# Nanobody replacements against a TraR/DksA family regulator

The target was a TraR/DksA family transcriptional regulator from Ferrimonas balearica.

Target sequence: MKGGEGTRPVAVLTEAQLAELKARLLQREADSQRQMDELVASLKSRPPCFADAAERADYRRRQGLAERQIQQLQTRLGQIARARARMTRGEYGVCERSGQPIPLARLMAMPEVTTVTKDSED

Starting nanobody, numbered sequentially along the chain: EVQLVESGGGLVQPGGSLRLSCTASGMGFIILSMGWYRQAPGNQRELAATINIDGSTRYADSVKGRFTISRDKNTVYLQMNSLKPEDTAVYYCHLIGRFVDEYMAIYWGQGTQVTVSS

Backbone model:
Amino acid sequence: MKGGEGTRPVAVLTEAQLAELKARLLQREADSQRQMDELVASLKSRPPCFADAAERADYRRRQGLAERQIQQLQTRLGQIARARARMTRGEYGVCERSGQPIPLARLMAMPEVTTVTKDSED
Amino acid sequence: EVQLVESGGGLVQPGGSLRLSCTASGMGFIILSMGWYRQAPGNQRELAATINIDGSTRYADSVKGRFTISRDKNTVYLQMNSLKPEDTAVYYCHLIGRFVDEYMAIYWGQGTQVTVSS
């Protein structure tokens, strides 16, 4: 399909919007890192000596939950790192799959996304 | 103010090669990224390849090893080798630019048909 005369731009983000999204992303990074540090510290504590099997089983169950939370935080931190790299390269705010602008509302809700769809994983 | 001039494309047999080019012209902007997105009939437009201002490249998995993107100033080239029928699509030049007075915008070319058929 031929476009109109010349190439019409599709706006993505203003400098002010980019600065706000960068601040939000850095805040999410700091919060996620802090939470992960707390969970890691909790797993490095020596387990108490357990008198019965029920107490030991409950401890292991809590340990598994913390490990799952750490994995979730690592995934989020990776997404944040990818989004920050895209800011540096000038691609932030553009869907990496389709090349279309990512809606501002979606970026404001989840600044680490890189695609326009709900199927945006990683 | 920005114009994208595309060339290349056409009909080739499977296994063949084509080279696409896209030249950006205009004033008052910095090219952050250039590349190609493609759209087959019935599908959404999808990444083929991009090259950023720092020279880093990104390719769709389906074209890695067969397509090579390169840039010389304001012109981007896509060398497409070992073409398959699945590569049949309209290839749109895609540019991300930043203007002196503050904002980032996307520019699309008019599209170049690539048809791979026996």

Every structure and outcome here came from a structural model, so the effects are plausible predictions that have not been checked by experiment.

## CDR2 and the target's Arg89 and Glu91

We begin in CDR2, with p.Asn52Asp. The binder's Asn52 lay against target Arg89 and Glu91 and formed a hydrogen bond to the glutamate. With aspartate, predicted affinity was lower. The new side chain made a salt bridge with Arg89, but it also brought a negative charge close to Glu91, and that repulsion probably outweighed the gain. The starting design was kept.

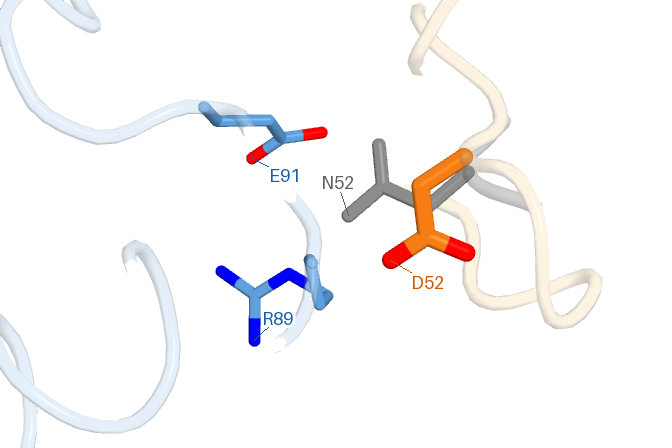
The p.Asn52Asp replacement beside target Arg89 and Glu91, with the old side chain in gray, the new one in orange and target residues in blue. Each close-up shows one of several predicted models, with close polar atoms joined by dashes; the discussion ignores those that don't recur across predictions.

The second round combined p.Asn52Trp, p.Arg58His, p.Ile96Phe and p.Tyr103Phe. Besides the Asn52 contacts, this involved binder Arg58, which paired with target Glu91 and bonded to the backbone of target Glu96. Binder Ile96 rested on target Glu91 and Val94, while Tyr103 grazed target Leu13 and Thr14. The variant was predicted to bind far more weakly, and no reliable complex emerged. Bulky rings at 52 and 96 may have crowded the surface around Glu91, although no single replacement could be blamed.

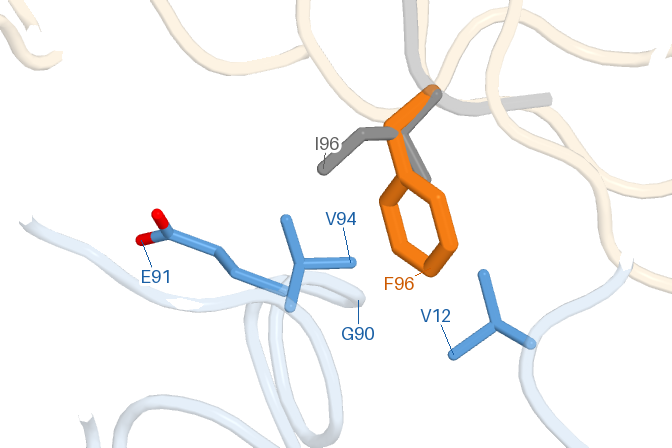
The p.Ile96Phe replacement laid onto the earlier pose, with target Val12, Gly90, Glu91 and Val94.

## CDR3 and its neighbors across the interface

Next came p.Leu32Val, p.Arg98Glu, p.Ala105Val and p.Ile106Phe. In the binder, Leu32 touched target Gly90, Arg98 formed a salt bridge with target Glu15, and Ala105 skimmed target Pro9 through Val12. Ile106 made a backbone hydrogen bond with target Val10 and nestled among target Val12, Val94, Gln100 and Pro101.

The calculation disfavored this set, and it was dropped. Glu98 now faced a like charge in Glu15. Phe106 kept the backbone bond but lay on Val10 and Val12, without the packing on Val94, Gln100 and Pro101. Either change could plausibly have contributed.

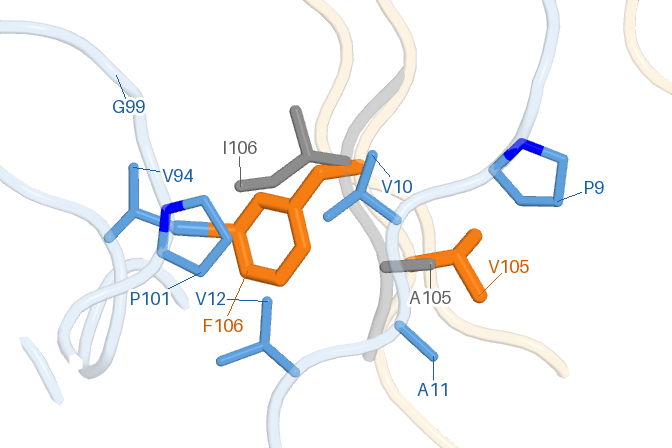
The p.Ile106Phe and p.Ala105Val replacements, with target Pro9 through Val12, Val94 and Pro101.

Round four brought p.Asn52Thr, p.Ser56Ala, p.Ile96Val and p.Ala105Arg. Binder Asn52 and Ile96 both contacted target Glu91, whereas Ser56 only brushed target Arg89 and Ala105 sat lightly by target Pro9. This design was predicted to bind worse than the start. Thr52 lacked the hydrogen bond to Glu91, and the shorter Val96 scarcely reached the target. Arg105 gained packing on Pro9, apparently too little to compensate.

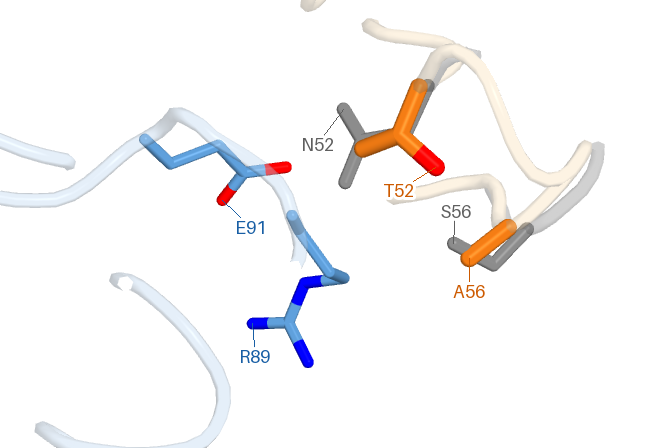
The p.Asn52Thr and p.Ser56Ala replacements near target Arg89 and Glu91.

What about p.Arg98Lys alone, at the binder's salt bridge to target Glu15? It was predicted to be tolerated, with essentially no change. Lysine preserved the bridge, suggesting that either positive side chain could serve. With nothing gained, arginine stayed.

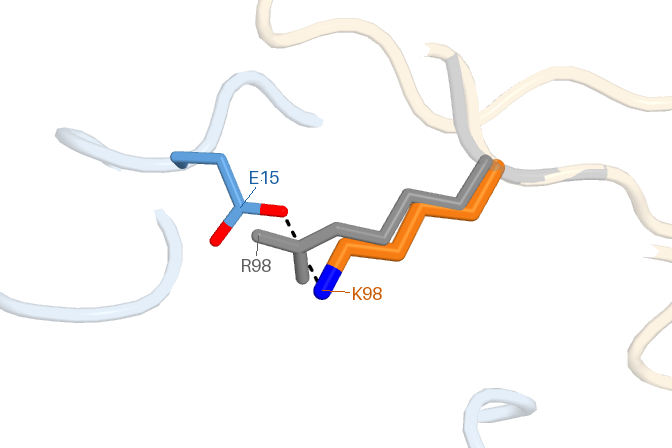
The p.Arg98Lys replacement opposite target Glu15.

Round six stayed within CDR3, with p.Glu102Gln, p.Tyr103Val, p.Ile106Pro and p.Tyr107Phe. These binder residues ran along the target's N-terminal stretch: Glu102 bonded backbone to backbone with target Glu15, Tyr103 lay near Thr14, Ile106 paired with Val10, and Tyr107 covered Thr7, Arg8 and Pro9.

Predicted affinity was much lower, and the model found no convincing arrangement. Proline has no backbone NH to donate and restricts the chain's shape, so it may have broken the pairing with Val10, though it was not tried alone.

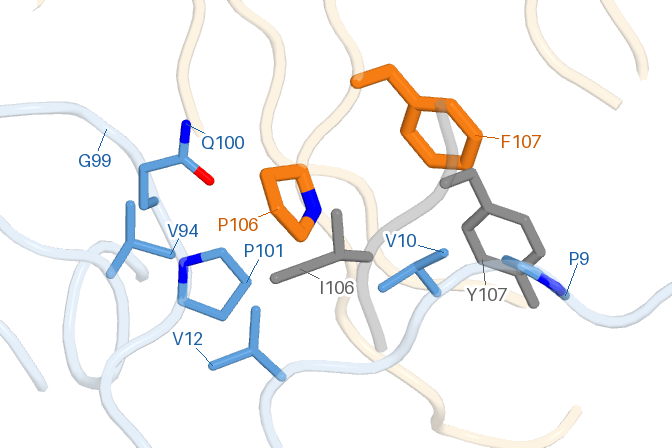
The p.Ile106Pro and p.Tyr107Phe replacements, with target Pro9, Val10, Val12, Val94 and Pro101.

Then p.Ile106Asp was made by itself, exchanging the side chain that sat among target Val12, Val94, Gln100 and Pro101. It was predicted to be severely damaging, leaving no dependable binding pose. The likely reason was the cost of stripping water from a carboxylate to place it in a largely nonpolar pocket. The starting design remained the best so far.

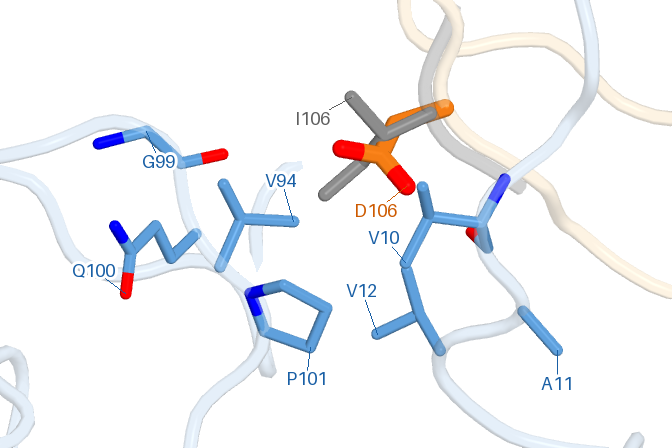
The p.Ile106Asp replacement laid onto the earlier pose, among target Val10, Val12, Val94, Gln100 and Pro101.

## Binder positions 52 and 106

Round eight returned to CDR2 with p.Asn52Ser, where the asparagine touched target Arg89 and hydrogen-bonded to target Glu91. This variant was predicted to bind more tightly, and it became the best design so far.

Serine kept both the Arg89 contact and the hydrogen bond, while no longer pressing against Glu91. Binder Arg58 lost its salt bridge to that glutamate, so the contacts did not fully explain the gain. Perhaps a small, neutral, unbranched donor fitted most easily, given that aspartate added charge and threonine had missed the bond.

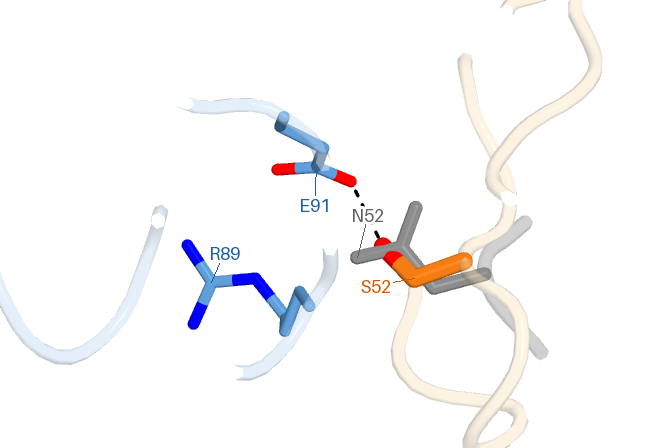
The p.Asn52Ser replacement beside target Arg89 and Glu91.

On this new background, p.Ile106Lys replaced the isoleucine lying against target Val12, Val94 and Pro101. The calculation strongly disfavored it and could not place the binder with confidence. Since both signs of charge had fared badly, the pocket probably required nonpolar character.

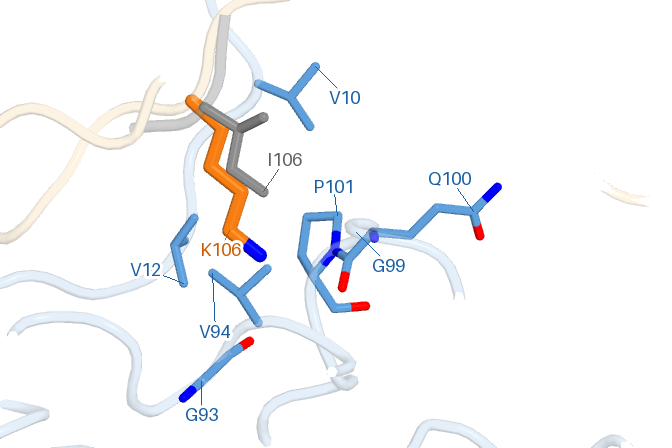
The p.Ile106Lys replacement laid onto the earlier pose, among target Val10, Val12, Val94, Gln100 and Pro101.

## The edges of CDR3 and CDR2

In round ten, p.Tyr103Phe removed the hydroxyl from a binder ring that only grazed target Leu13 and Thr14. Predicted affinity was about the same. Phenylalanine made equally faint contact, so the hydroxyl seemed to contribute little, and the replacement was not kept at this point.

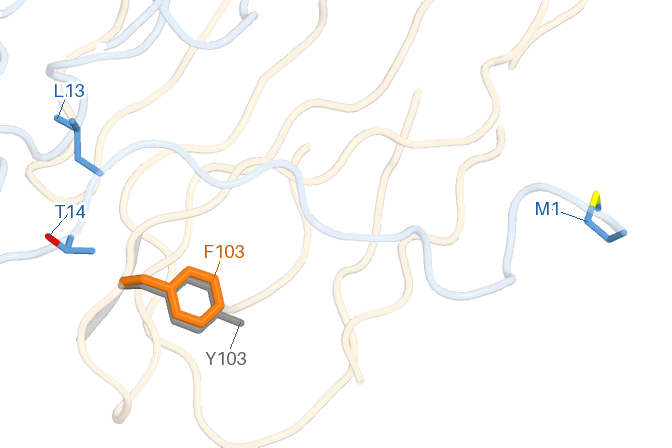
The p.Tyr103Phe replacement near target Leu13 and Thr14.

The following round joined p.Arg58Asn, p.Arg98Tyr, p.Glu102Gly and p.Ile106Asp. Binder Arg58 had contacted target Glu96, Arg98 and Glu102 had engaged target Glu15, and Ile106 had occupied the pocket by target Val94. The design was predicted to bind far worse, with no trustworthy complex. Asp106 had done as much alone, so little could be learned about its companions.

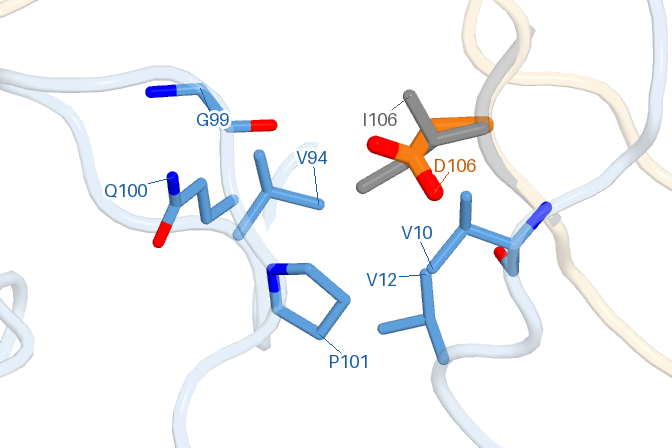
The p.Ile106Asp replacement laid onto the earlier pose, with target Val10, Val12, Val94, Gln100 and Pro101.

Round twelve tried p.Ile53Val, p.Tyr103Arg, p.Ile106Val and p.Tyr107Phe. Binder Ile53 and Tyr103 made only glancing contacts, with target Arg89 and with Leu13 and Thr14 respectively. Ile106 sat in its pocket, and Tyr107 lay over target Thr7 through Pro9.

The set was predicted to be tolerated, without an advantage, and was not adopted. Val106 retained the backbone bond to target Val10 and the packing on Val94 and Pro101, while Phe107 covered the same residues as tyrosine. A smaller branched hydrophobe apparently preserved enough of the pocket interaction.

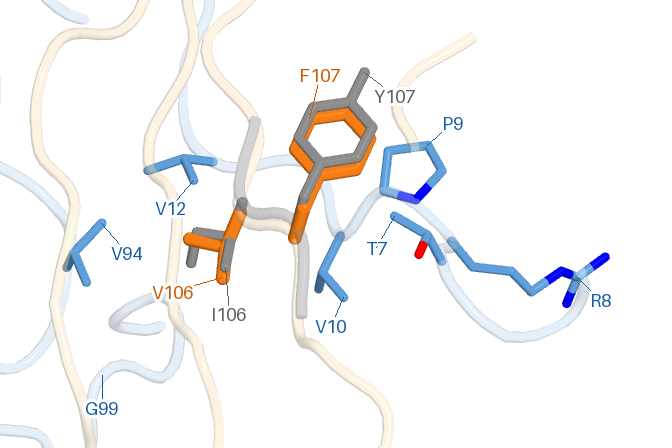
The p.Ile106Val and p.Tyr107Phe replacements, with target Thr7 through Val10, Val12 and Val94.

Then came p.Ile53Met, p.Asp54Asn, p.Ile96Val and p.Tyr103Asp. Binder Asp54 leaned on target Arg89, which Ile53 just reached. Ile96 rested on target Glu91 and Val94, and Tyr103 was loosely beside target Thr14. The calculation neither favored nor disfavored the combination.

Contacts at 53, 54 and 96 faded, and binder Ser52 and Glu102 lost their hydrogen bonds. However, Asp103 settled on Thr14, and binder Arg58 formed salt bridges with target Glu91 and Glu96. Gains and losses may have cancelled, and the Ser52 design stood.

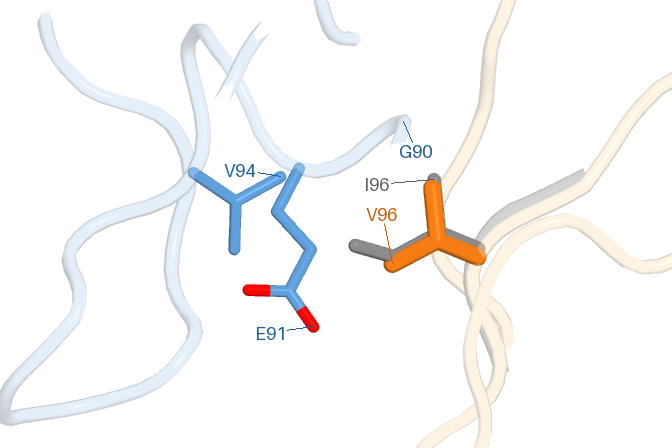
The p.Ile96Val replacement near target Gly90, Glu91 and Val94.

With p.Ser56Thr, a methyl group was added to a binder residue that had hardly touched target Arg89. Predicted affinity held level. Threonine did pack against Arg89, and binder Arg58 gained a salt bridge with target Glu96, but these additions brought no evident benefit. Serine was retained.

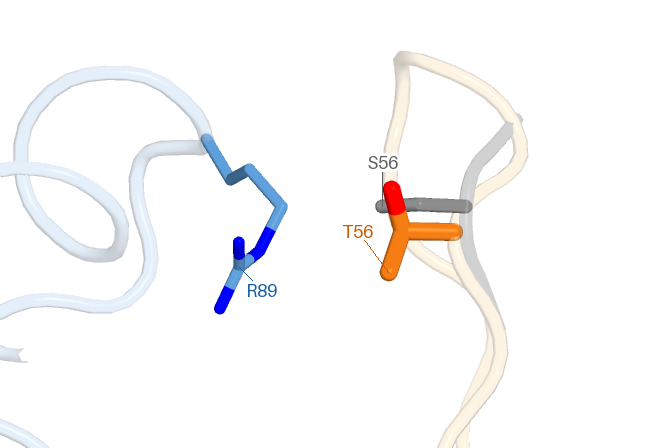
The p.Ser56Thr replacement beside target Arg89.

## CDR3 along the target's N-terminal stretch

Round fifteen reversed a charge with p.Glu102Lys. The binder's glutamate had lain against target Glu15 and shared a backbone hydrogen bond with it. The variant was predicted to bind about as well as the best design so far, and was set aside. Lysine kept the backbone bond but formed no salt bridge, which may explain why the reversal mattered so little.

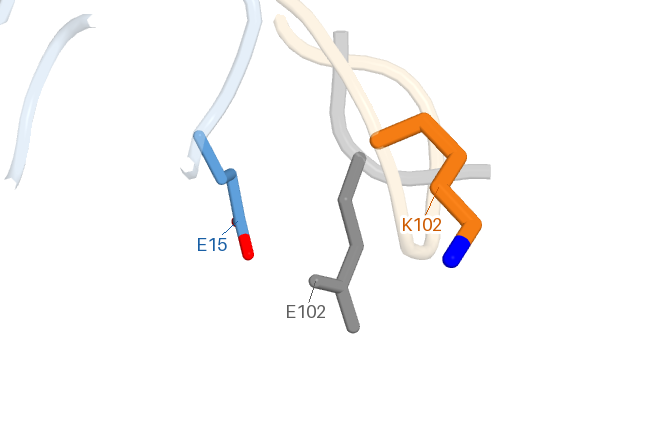
The p.Glu102Lys replacement near target Glu15.

Next, p.Tyr107Arg exchanged the binder ring covering target Thr7, Arg8 and Pro9. Predicted affinity was effectively unchanged, so tyrosine stayed. Arginine lay along the same residues and added a hydrogen bond to the Thr7 backbone, while binder Ile106 shifted its packing toward target Val10. A long side chain could apparently stand in for a ring here.

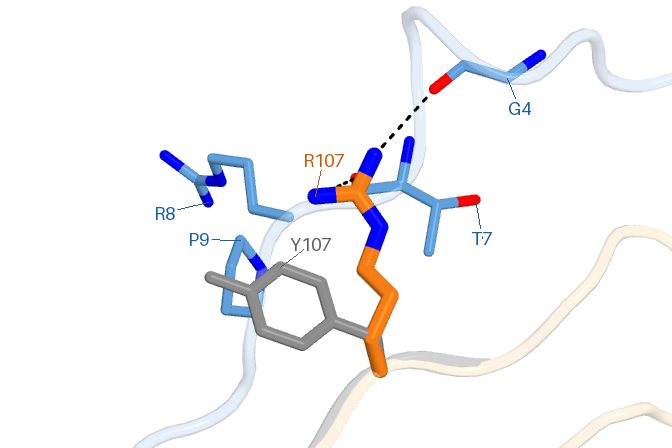
The p.Tyr107Arg replacement along target Thr7, Arg8 and Pro9.

Round seventeen combined p.Asp54Phe, p.Arg58Asp, p.Ala105Asp and p.Ile106Asp. The original binder residues had met, respectively, target Arg89, Glu96, the edge of Pro9 through Val12, and the Val94 pocket. This was predicted to be very damaging, and no credible pose was found. Asp106 again offered a sufficient explanation, although an aspartate at 58 might also have been repelled by target Glu96.

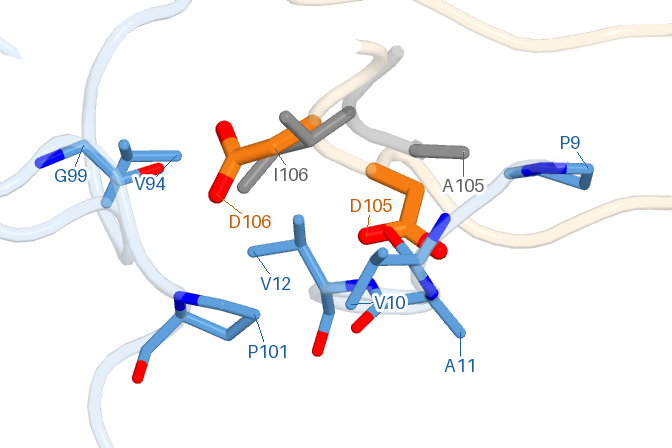
The p.Ile106Asp and p.Ala105Asp replacements laid onto the earlier pose, with target Pro9 through Val12, Val94 and Pro101.

Round eighteen made p.Gly97Ala, p.Phe99Leu, p.Glu102Leu and p.Tyr103Phe. Binder Gly97 and Phe99 had no consistent target contact, Glu102 was bonded to the backbone of target Glu15, and Tyr103 skimmed target Leu13 and Thr14. Predicted affinity was higher, and the whole set was carried forward.

Leu102 now rested on target Pro9, and Phe103 packed against target Thr14, Glu15 and Leu18. Binder Met104 gained contact with target Glu91, though the backbone bonds to target Leu13 and Glu15 were lost. Ala97 and Leu99 remained off the target. The loop seemed to have rearranged, trading hydrogen bonds for packing. Since p.Tyr103Phe alone had been neutral, the gain presumably needed at least one of its companions.

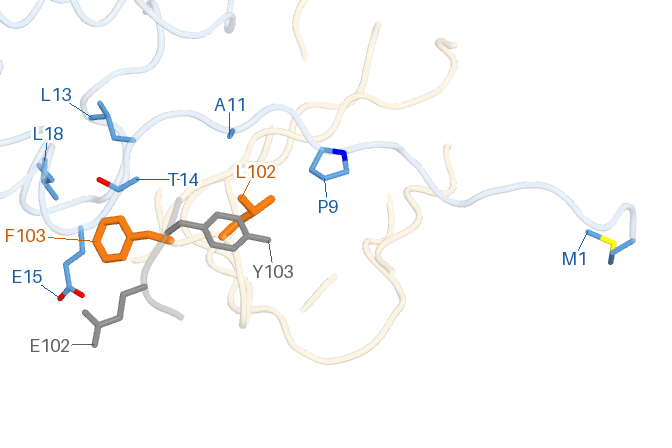
The p.Tyr103Phe and p.Glu102Leu replacements, with target Pro9, Thr14, Glu15 and Leu18.

## The interface as a whole

The best design overall carried p.Asn52Ser, p.Gly97Ala, p.Phe99Leu, p.Glu102Leu and p.Tyr103Phe. It was predicted to bind far better than the start, with a confidently modelled interface.

Final nanobody: EVQLVESGGGLVQPGGSLRLSCTASGMGFIILSMGWYRQAPGNQRELAATISIDGSTRYADSVKGRFTISRDKNTVYLQMNSLKPEDTAVYYCHLIARLVDLFMAIYWGQGTQVTVSS

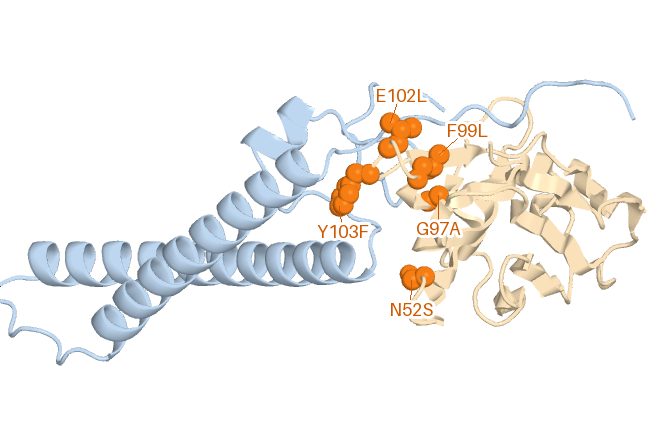
The whole final complex, with the target in pale blue, the binder in pale orange and side chains that differ from the start as orange spheres.

So what did this target want? The predictions favored a CDR3 running along its N-terminal stretch, with binder Met104 and Ile106 paired backbone to backbone with target Val12 and Val10. Position 106 called for a branched aliphatic side chain, isoleucine or possibly valine. At 107, a ring or a long arginine could cover target Thr7 through Pro9. Leucine at 102 and phenylalanine at 103 were favored as part of a remodelled loop.

In CDR2, the calculation preferred a small neutral hydrogen-bond donor at 52, facing target Glu91. Binder Arg58 and Ile96 stayed against target Glu96 and Val94, respectively. Binder Tyr37, Leu47, His94 and Trp108 met target Arg97 through Gly99, but were never varied, so their preferences remained unknown.

Above all, the predictions argued against charge at binder position 106, and also against aspartate at 52. Proline or phenylalanine at 106, bulky rings at 52 and 96, and glutamate at 98 appeared only in disfavored combinations, which made them suspects without establishing their individual effects.